Editing a nanobody against a ChsH2 OB-fold protein

The target is a ChsH2 C-terminal OB-fold domain-containing protein from Hyphomicrobiales.

Target sequence: MTDKPPFTATELTRPFWDATLERRFLLQYDPAADRYQFYPRPISLFTPRTDLEWREASGAGTLVAVSLCHTPGPGFGPETPYILSIVRLREGPRVFARVTGAAYEDLRVGQEMRLVWGEERGEGREYLFAPAGANP

Starting nanobody, numbered sequentially along the chain: QVQLQESGGGLVQAGGSLRLSCAASGSIYDDDFMGWYRQAPGKQREFVAISADGRALYAGSVKGRFTISRDNAKNTVYLQMNSLEPEDTAVYYCNVLTQYDDYWGQGTQVTVSA

Here is the predicted structure of the unmutated complex.
């Protein structure tokens, strides 16, 4: 039995978490500003709009920061050390997620990353990143 | 619009310590990222440490020697640099990553002499 916390959707975040179960990463989009935002909020960060659209991210991004984590969160003890990252999506938003598909020593800030999918837990599926251009 | 003011750089002997500070003006949320990058002459800019939402990430080369901390009430990020080595010599840049934009300081020189 895994000790990892389940993903839990609220009314606000349900479209996002439901989409992860279909391996789709949704962003909120403000058409008046032509801008994306993440994590879901009830209002645009750019205009006074509350009627944001849901649009699927390309899955492409750029590595902004990366660290090897030796202090696990709940349920991650067997996977320690693991790689944590911040990736800036092509659409603009930054996302905090684990990295797979490369050794920590081979990762470079500024390199191209692509979205990949992990295990389903609770009401959602874990999203991760891997180096772009490598086979899945 | 965010403006960044860095301080604390300088010359120090190997084994010494420095504390860098960076105060941000403008609208910063607790889940925006504040951190530090560095660039040595002839090298690409490299990640040092970044903090958001009570969490911190460190480059492997500085982990255990450098500590990032953040005072959200003052919109200020600090980098405590201990056990400095000549290889830490670089221009250190404060960085703020919002949902919209990347902001960079002008940099502060850190020089570690043998």
């Amino acid at each position: 039995m895994t000790d990892k916390p389940p993903f839990t959707a609220t009314e606000l975040t349900r479209p996002f978490w439901d989409a992860t179960l279909e391996r789709r990463f949704l962003l909120q989009y403000d058409p008046a500003a032509d801008r994306y935002q993440f994590y879901p909020r009830p209002i645009s960060l750019f205009t006074p709009r509350t009627d944001l659209e849901w649009r699927e991210a390309s899955g492409a991004g750029t590595l902004v920061a990366v660290s090897l984590c030796h202090t696990p969160g709940p349920g991650f003890g067997p996977e320690t050390p693991y790689i944590l990252s911040i990736v800036r999506l092509r659409e603009g938003p930054r996302v905090f997620a684990r990295v797979t598909g490369a050794a920590y020593e081979d990762l470079r800030v500024g390199q191209e990353m692509r979205l990949v999918w992990g295990e389903e837990r609770g009401e959602g599926r874990e999203y991760l990143f891997a180096p772009a251009g490598a086979n899945p | 619009q965010v403006q960044l003011q860095e301080s604390g750089g300088g010359l120090v002997q190997a084994g010494g310590s420095l504390r860098l500070s960076c105060a941000a003006s403008g609208s910063i949320y607790d889940d925006d990222f504040m951190g530090w990058y560095r660039q040595a002459p002839g090298k690409q800019r490299e990640f040092v440490a970044i903090s958001a939402d009570g969490r911190a990430l460190y480059a492997g080369s500085v982990k255990g020697r450098f500590t990032i901390s953040r005072d959200n009430a003052k919109n200020t990020v600090y980098l405590q640099m201990n056990s400095l080595e000549p290889e830490d010599t670089a221009v250190y840049y404060c960085n703020v990553l919002t949902q919209y934009d990347d902001y960079w300081g002008q940099g502060t020189q850190v020089t570690v002499s043998a």

All structures and binding outcomes here are computer predictions, not measurements.

Round 1 makes the edit D31->F in the binder's CDR1, where aspartate forms a salt bridge with target R41. Can an aromatic ring stand in for the charge?

Result: The edit is computed to be unfavorable, and the starting design remains the current lead. The variant has no reliable pose, perhaps because phenylalanine cannot form that ion pair.

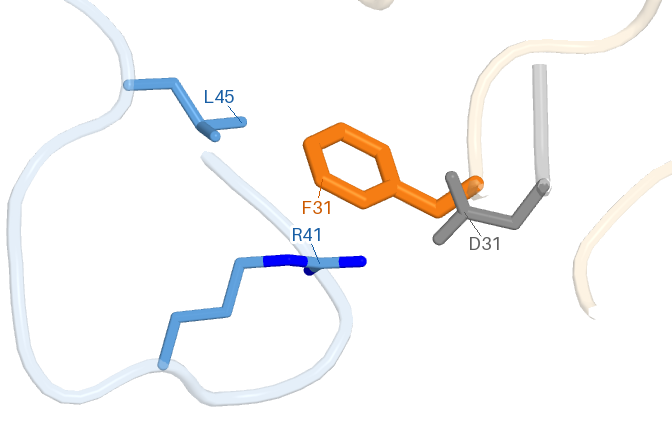
D31->F near target R41 and L45, with the old side chain gray, the new one orange and target residues blue. Dashes in these pictures mark polar contacts in a single prediction; the text follows the consensus of the predictions, so the two can differ.

In CDR3, binder L97 rests against target V64 and R94. What does round 2's polar replacement, L97->N, do?

Result: Predicted binding is greatly improved, and this becomes the current lead. N97 makes a backbone hydrogen bond with target R94, although binder D31 loses its salt bridge. A small amide may suit the arginine's surroundings better than leucine, letting the loop settle differently.

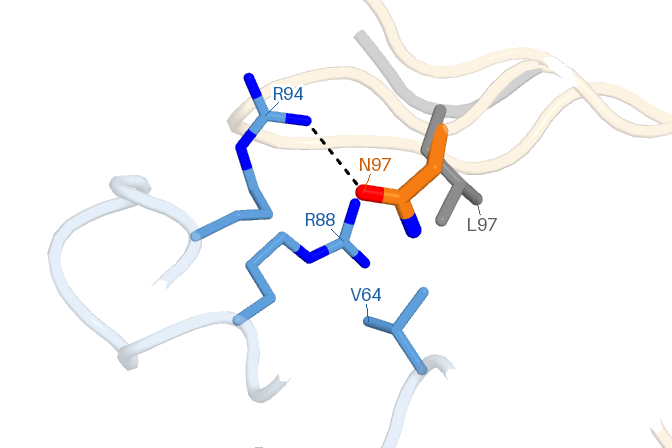
L97->N with target V64, R88 and R94, the old binder overlaid on the new pose.

Binder Y100, also in CDR3, now lies against target R35 and G92. How does a short, branched side chain fare in round 3, Y100->V?

Result: The modelled interface deteriorates sharply. V100 touches target L45 and F46 and makes a backbone hydrogen bond with R35. Binder D31 regains its salt bridge and other bonds appear, but the backbone bonds from binder D31 and N97 to target R94, and from G60 to target Y104, vanish. Valine may pull the loop toward a hydrophobic patch at their expense.

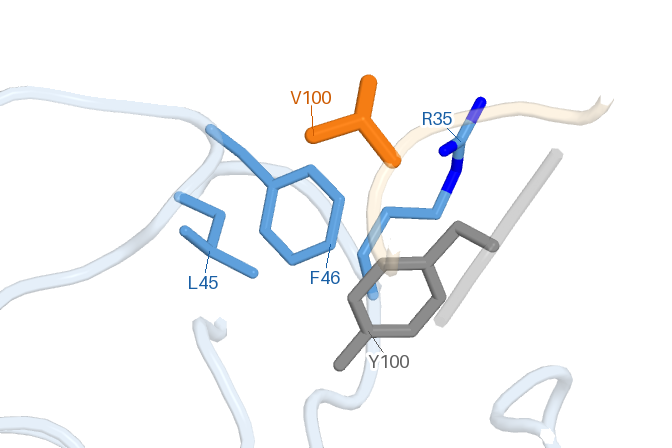
Y100->V with target R35, L45 and F46, the old binder overlaid on the new pose.

Round 4 trims one carbon from CDR2 with I50->V. Binder I50 contacts target I86, on a strand. Does so small a difference matter?

Result: The variant is far inferior by the score and cannot be placed with confidence. This hydrophobic contact probably needs isoleucine's full reach.

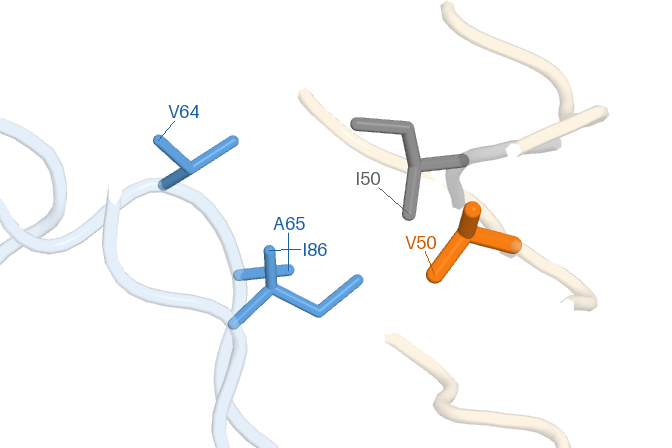
I50->V with target V64, A65 and I86.

Nearby in CDR2, binder L57 sits on target S67, L84 and I86. What follows from a longer, more flexible chain in round 5, L57->M?

Result: Predicted binding is essentially unchanged, so leucine stays. Methionine keeps those partners and adds target A65, V66 and S85, while binder G60 loses its bond to target Y104. Touching more residues need not make a better interface.

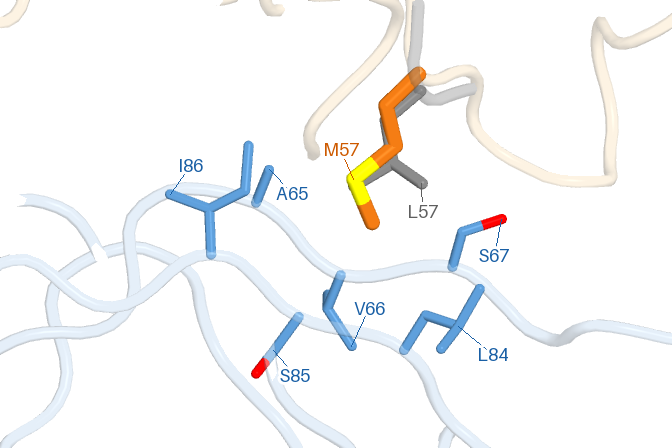
L57->M with target A65, V66, S67, L84, S85 and I86.

Round 6 tries Y100->L. Can leucine take over from the tyrosine lying against target R35 and G92?

Result: The edit is computed to be strongly unfavorable. L100 meets target F46 instead. Binder D31 recovers its salt bridge but loses its backbone bond to target R94, and framework Y37 and F47 lose contact with target V109 and V66. As with valine, a purely hydrophobic side chain seems to draw CDR3 toward F46.

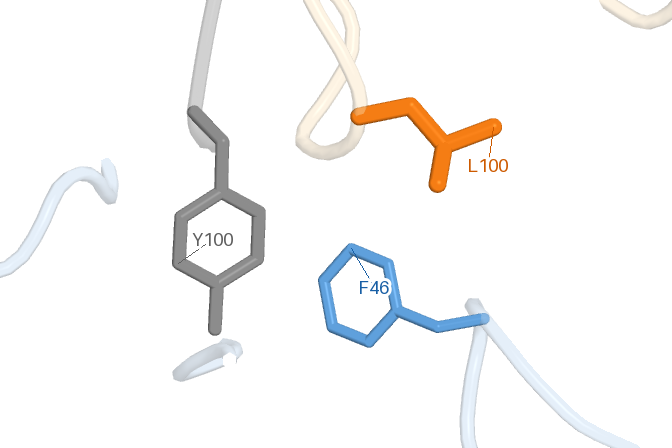
Y100->L with target F46, the old binder overlaid on the new pose.

In round 7, L57->T puts a shorter, polar residue where leucine covers target S67, L84 and I86. How does that surface respond?

Result: Predicted binding is greatly reduced, and no dependable pose emerges. Threonine likely covers too little of a patch that both leucine and methionine can span.

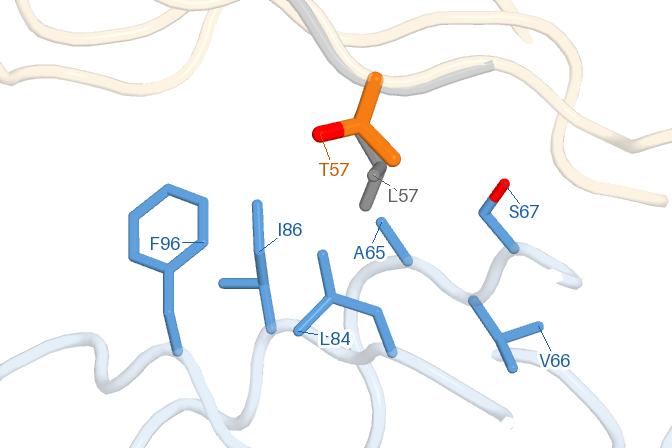
L57->T with target A65, V66, S67, L84, I86 and F96, the variant overlaid on the earlier pose.

Binder D53, in CDR2, only grazes target F96. What happens when round 8 supplies a large ring with D53->W?

Result: The modelled interface deteriorates. Both W53 and binder A52 pack against target F96, so the contacts do not explain the decline.

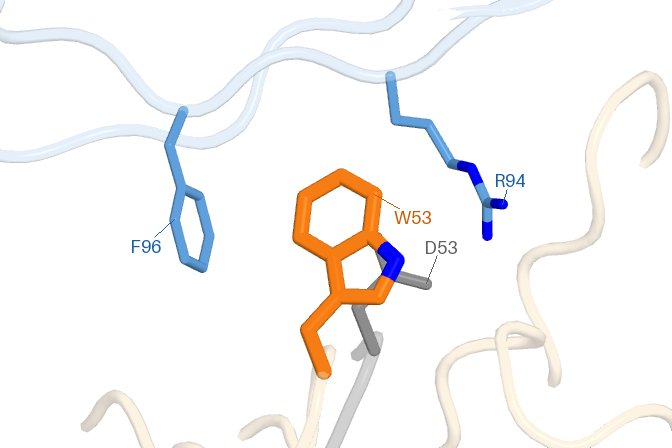
D53->W with target R94 and F96.

Round 9 tests I50->H. Can a polar ring occupy isoleucine's place against target I86?

Result: This design is far inferior by the score, with no trustworthy pose. Taken with valine, it suggests that the site needs both the size and the hydrophobicity of isoleucine.

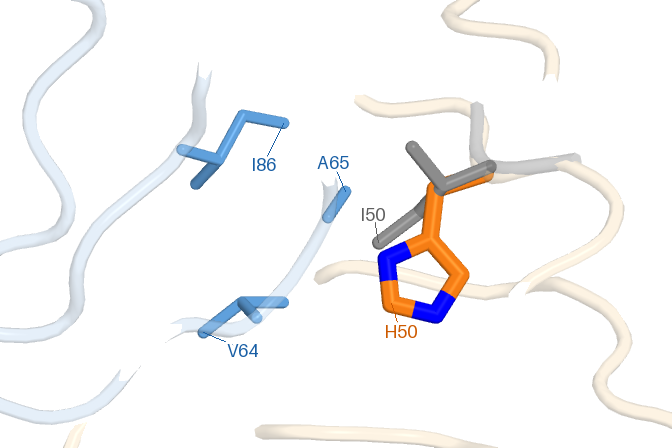
I50->H with target V64, A65 and I86, the variant overlaid on the earlier pose.

Round 10 brings D53->S. Given that aspartate merely brushes target F96, what does a small, neutral residue do here?

Result: Predicted binding is sharply reduced, and the pose becomes uncertain. Since tryptophan also falls short, aspartate may contribute through its charge or by shaping CDR2, though the contacts show neither.

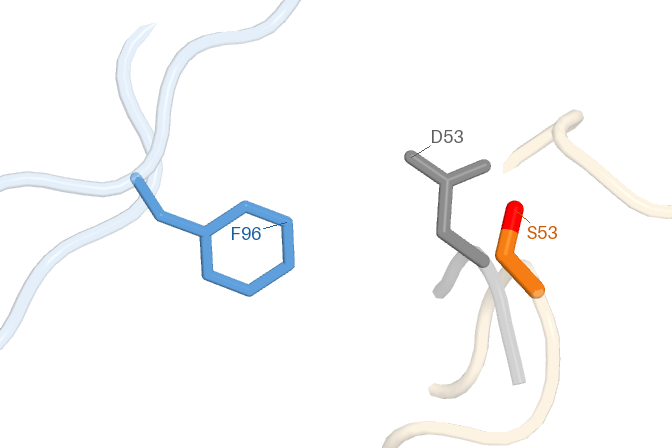
D53->S with target F96, the variant overlaid on the earlier pose.

With Y100->Q, round 11 replaces the ring against target R35 and G92 with a flexible amide. How does that compare?

Result: The modelled interface improves, and glutamine joins N97 in the current lead. Q100 stays against target R35. Binder D31 regains its salt bridge to target R41, A52 reaches target F96, and Q99 hydrogen bonds to the backbone of target F38. Valine and leucine also restore the salt bridge, so that alone is no explanation. Glutamine probably suits the arginine while preserving the bonds to target R94.

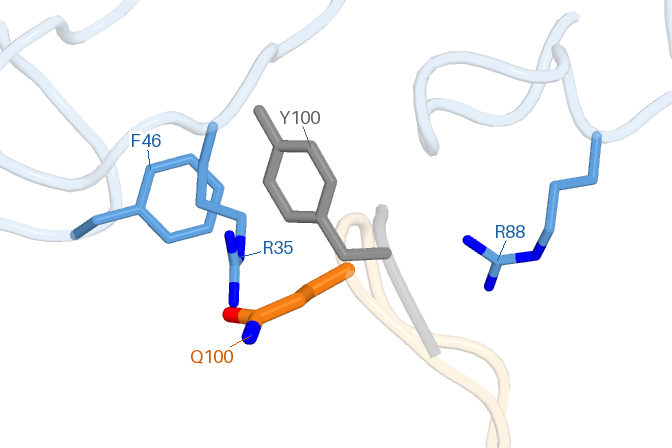
Y100->Q with target R35, F46 and R88, the old binder overlaid on the new pose.

Binder L57 now touches target F96 as well as S67, L84 and I86. Is a methyl group enough in round 12, L57->A?

Result: The edit is computed to be highly unfavorable, leaving no reliable pose. Alanine, like threonine, presumably leaves this largely hydrophobic surface uncovered.

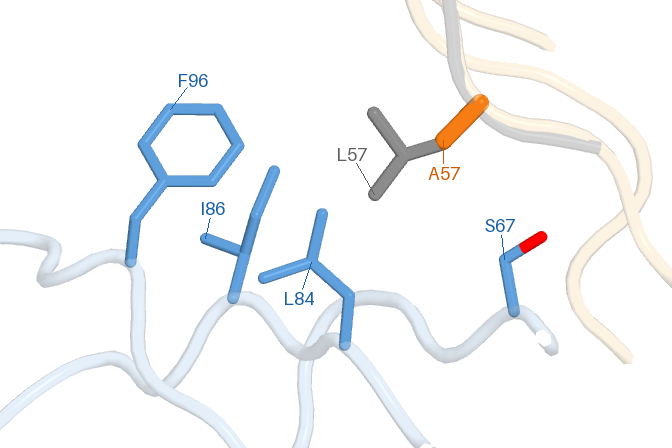
L57->A with target S67, L84, I86 and F96, the variant overlaid on the earlier pose.

Round 13 removes a positive charge from CDR2 with R55->I. Binder R55 leans on target F96. What is that contact worth?

Result: Predicted binding is about the same, and the current lead keeps arginine. Isoleucine makes no lasting contact with the target, which suggests that the original one contributes little.

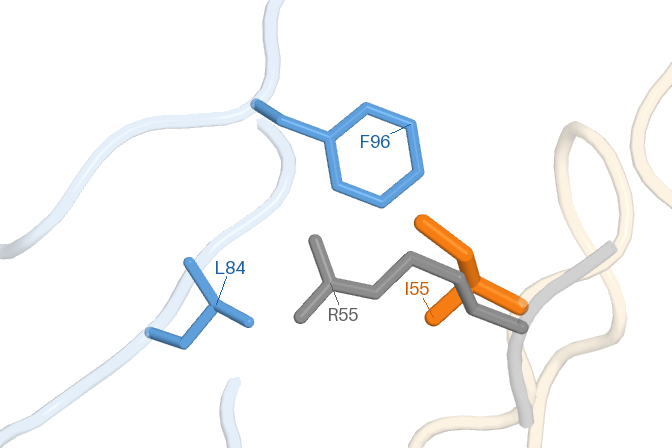
R55->I with target L84 and F96.

In CDR1, binder F33 packs against target I86, R94 and F96. Can one ring substitute for another in round 14, F33->H?

Result: The modelled interface deteriorates badly. Histidine touches the same residues, yet binder D53 loses target F96, and the hydrogen bonds from binder G60 to target Y104 and from N97 to target R88 disappear. A smaller, more polar ring may seat the whole binder less well.

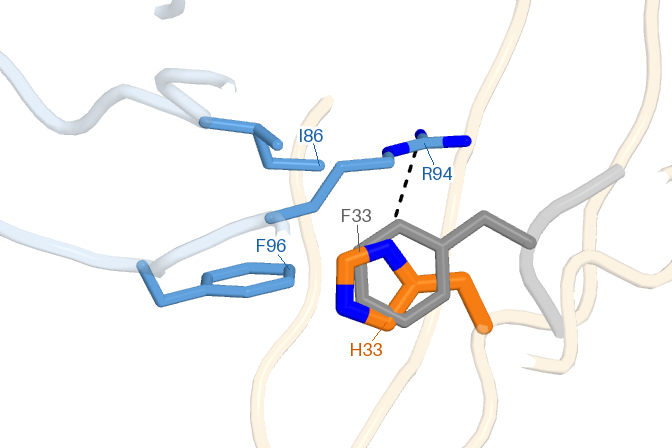
F33->H with target I86, R94 and F96.

Round 15, D31->E, keeps the charge and adds a carbon. Binder D31 currently has a salt bridge to target R41 and a backbone hydrogen bond with R94. Does length matter?

Result: Glutamate is far inferior by the score. It still pairs with target R41, but the backbone bond to R94 goes, as do binder contacts with target F96, Y104 and V109 made by D53, G60 and Y37. A new salt bridge from binder D102 to target R94 does not compensate. The longer chain probably shifts the binder's placement.

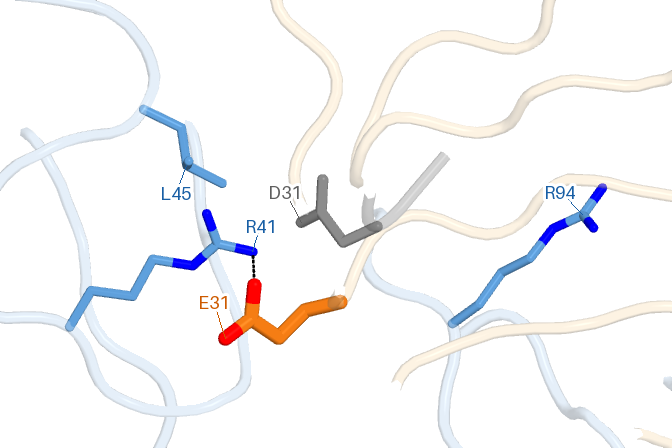
D31->E with target R41, L45 and R94.

Binder Y29, in CDR1, has no consistent contact with the target. What comes of Y29->L in round 16?

Result: Predicted binding is improved, and the edit is carried into the current lead. Leucine only skims target L45, which hardly explains the gain. The effect may be indirect, through the shape of CDR1.

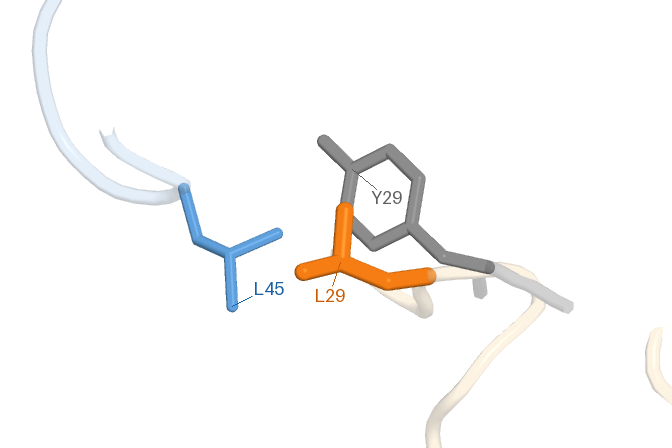
Y29->L with target L45.

Round 17 applies F33->V to the ring that meets target I86, R94 and F96. Is a small hydrophobic side chain sufficient?

Result: The edit is computed to be very unfavorable, and no confident placement is found. Alongside histidine, this points to a need for a large, nonpolar ring.

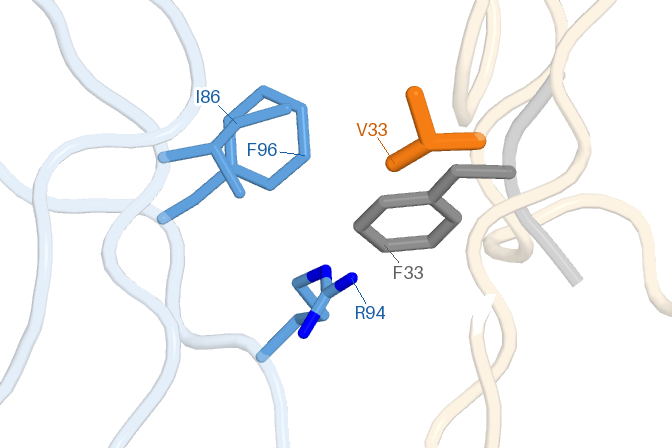
F33->V with target I86, R94 and F96.

In round 18, L29->E puts a charge where leucine lightly touches target L45. What does that change?

Result: Predicted binding holds level, so leucine is retained. Glutamate has no steady target contact, and binder Q99 loses touch with target Q37. With two such different residues performing alike, the earlier gain probably comes from removing tyrosine.

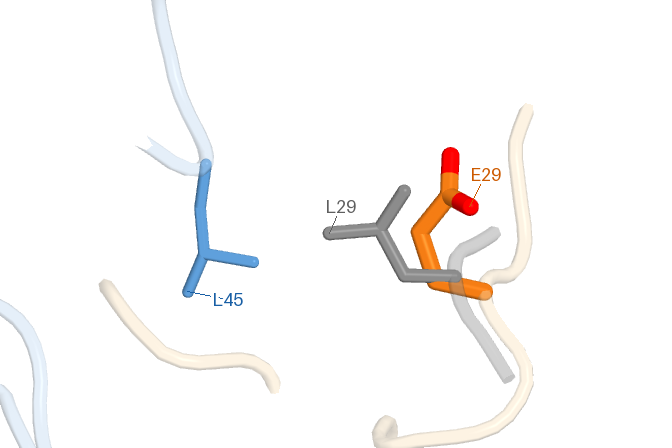
L29->E with target L45.

The best design carries Y29->L + L97->N + Y100->Q. It is far superior to the start by the score, and its interface is modelled with confidence.

Final sequence: QVQLQESGGGLVQAGGSLRLSCAASGSILDDDFMGWYRQAPGKQREFVAISADGRALYAGSVKGRFTISRDNAKNTVYLQMNSLEPEDTAVYYCNVNTQQDDYWGQGTQVTVSA

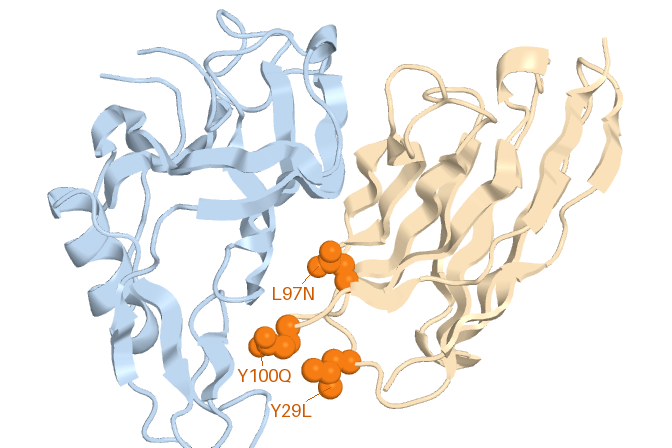
The final complex, target pale blue and binder pale orange, with side chains that differ from the start as orange spheres.

So what does this target want? On the strand surface formed by its L84, I86 and F96, the predictions favor well-fitted hydrophobic side chains: phenylalanine at binder 33, isoleucine at 50, and leucine or methionine at 57. Shorter or more polar residues at these positions are best avoided. Binder Y37, F47, Y58 and G60 add contacts with target V64 to S67, Y104 and V109, though no edit tests them.

Around the target's arginines, the predictions favor polar residues of suitable length: asparagine at binder 97 beside R88 and R94, glutamine at 100 against R35, and aspartate at 31 facing R41. They disfavor valine or leucine at 100, and glutamate or phenylalanine at 31. They also favor keeping binder D53 despite its modest contact, and replacing Y29, while position 55 tolerates losing its arginine.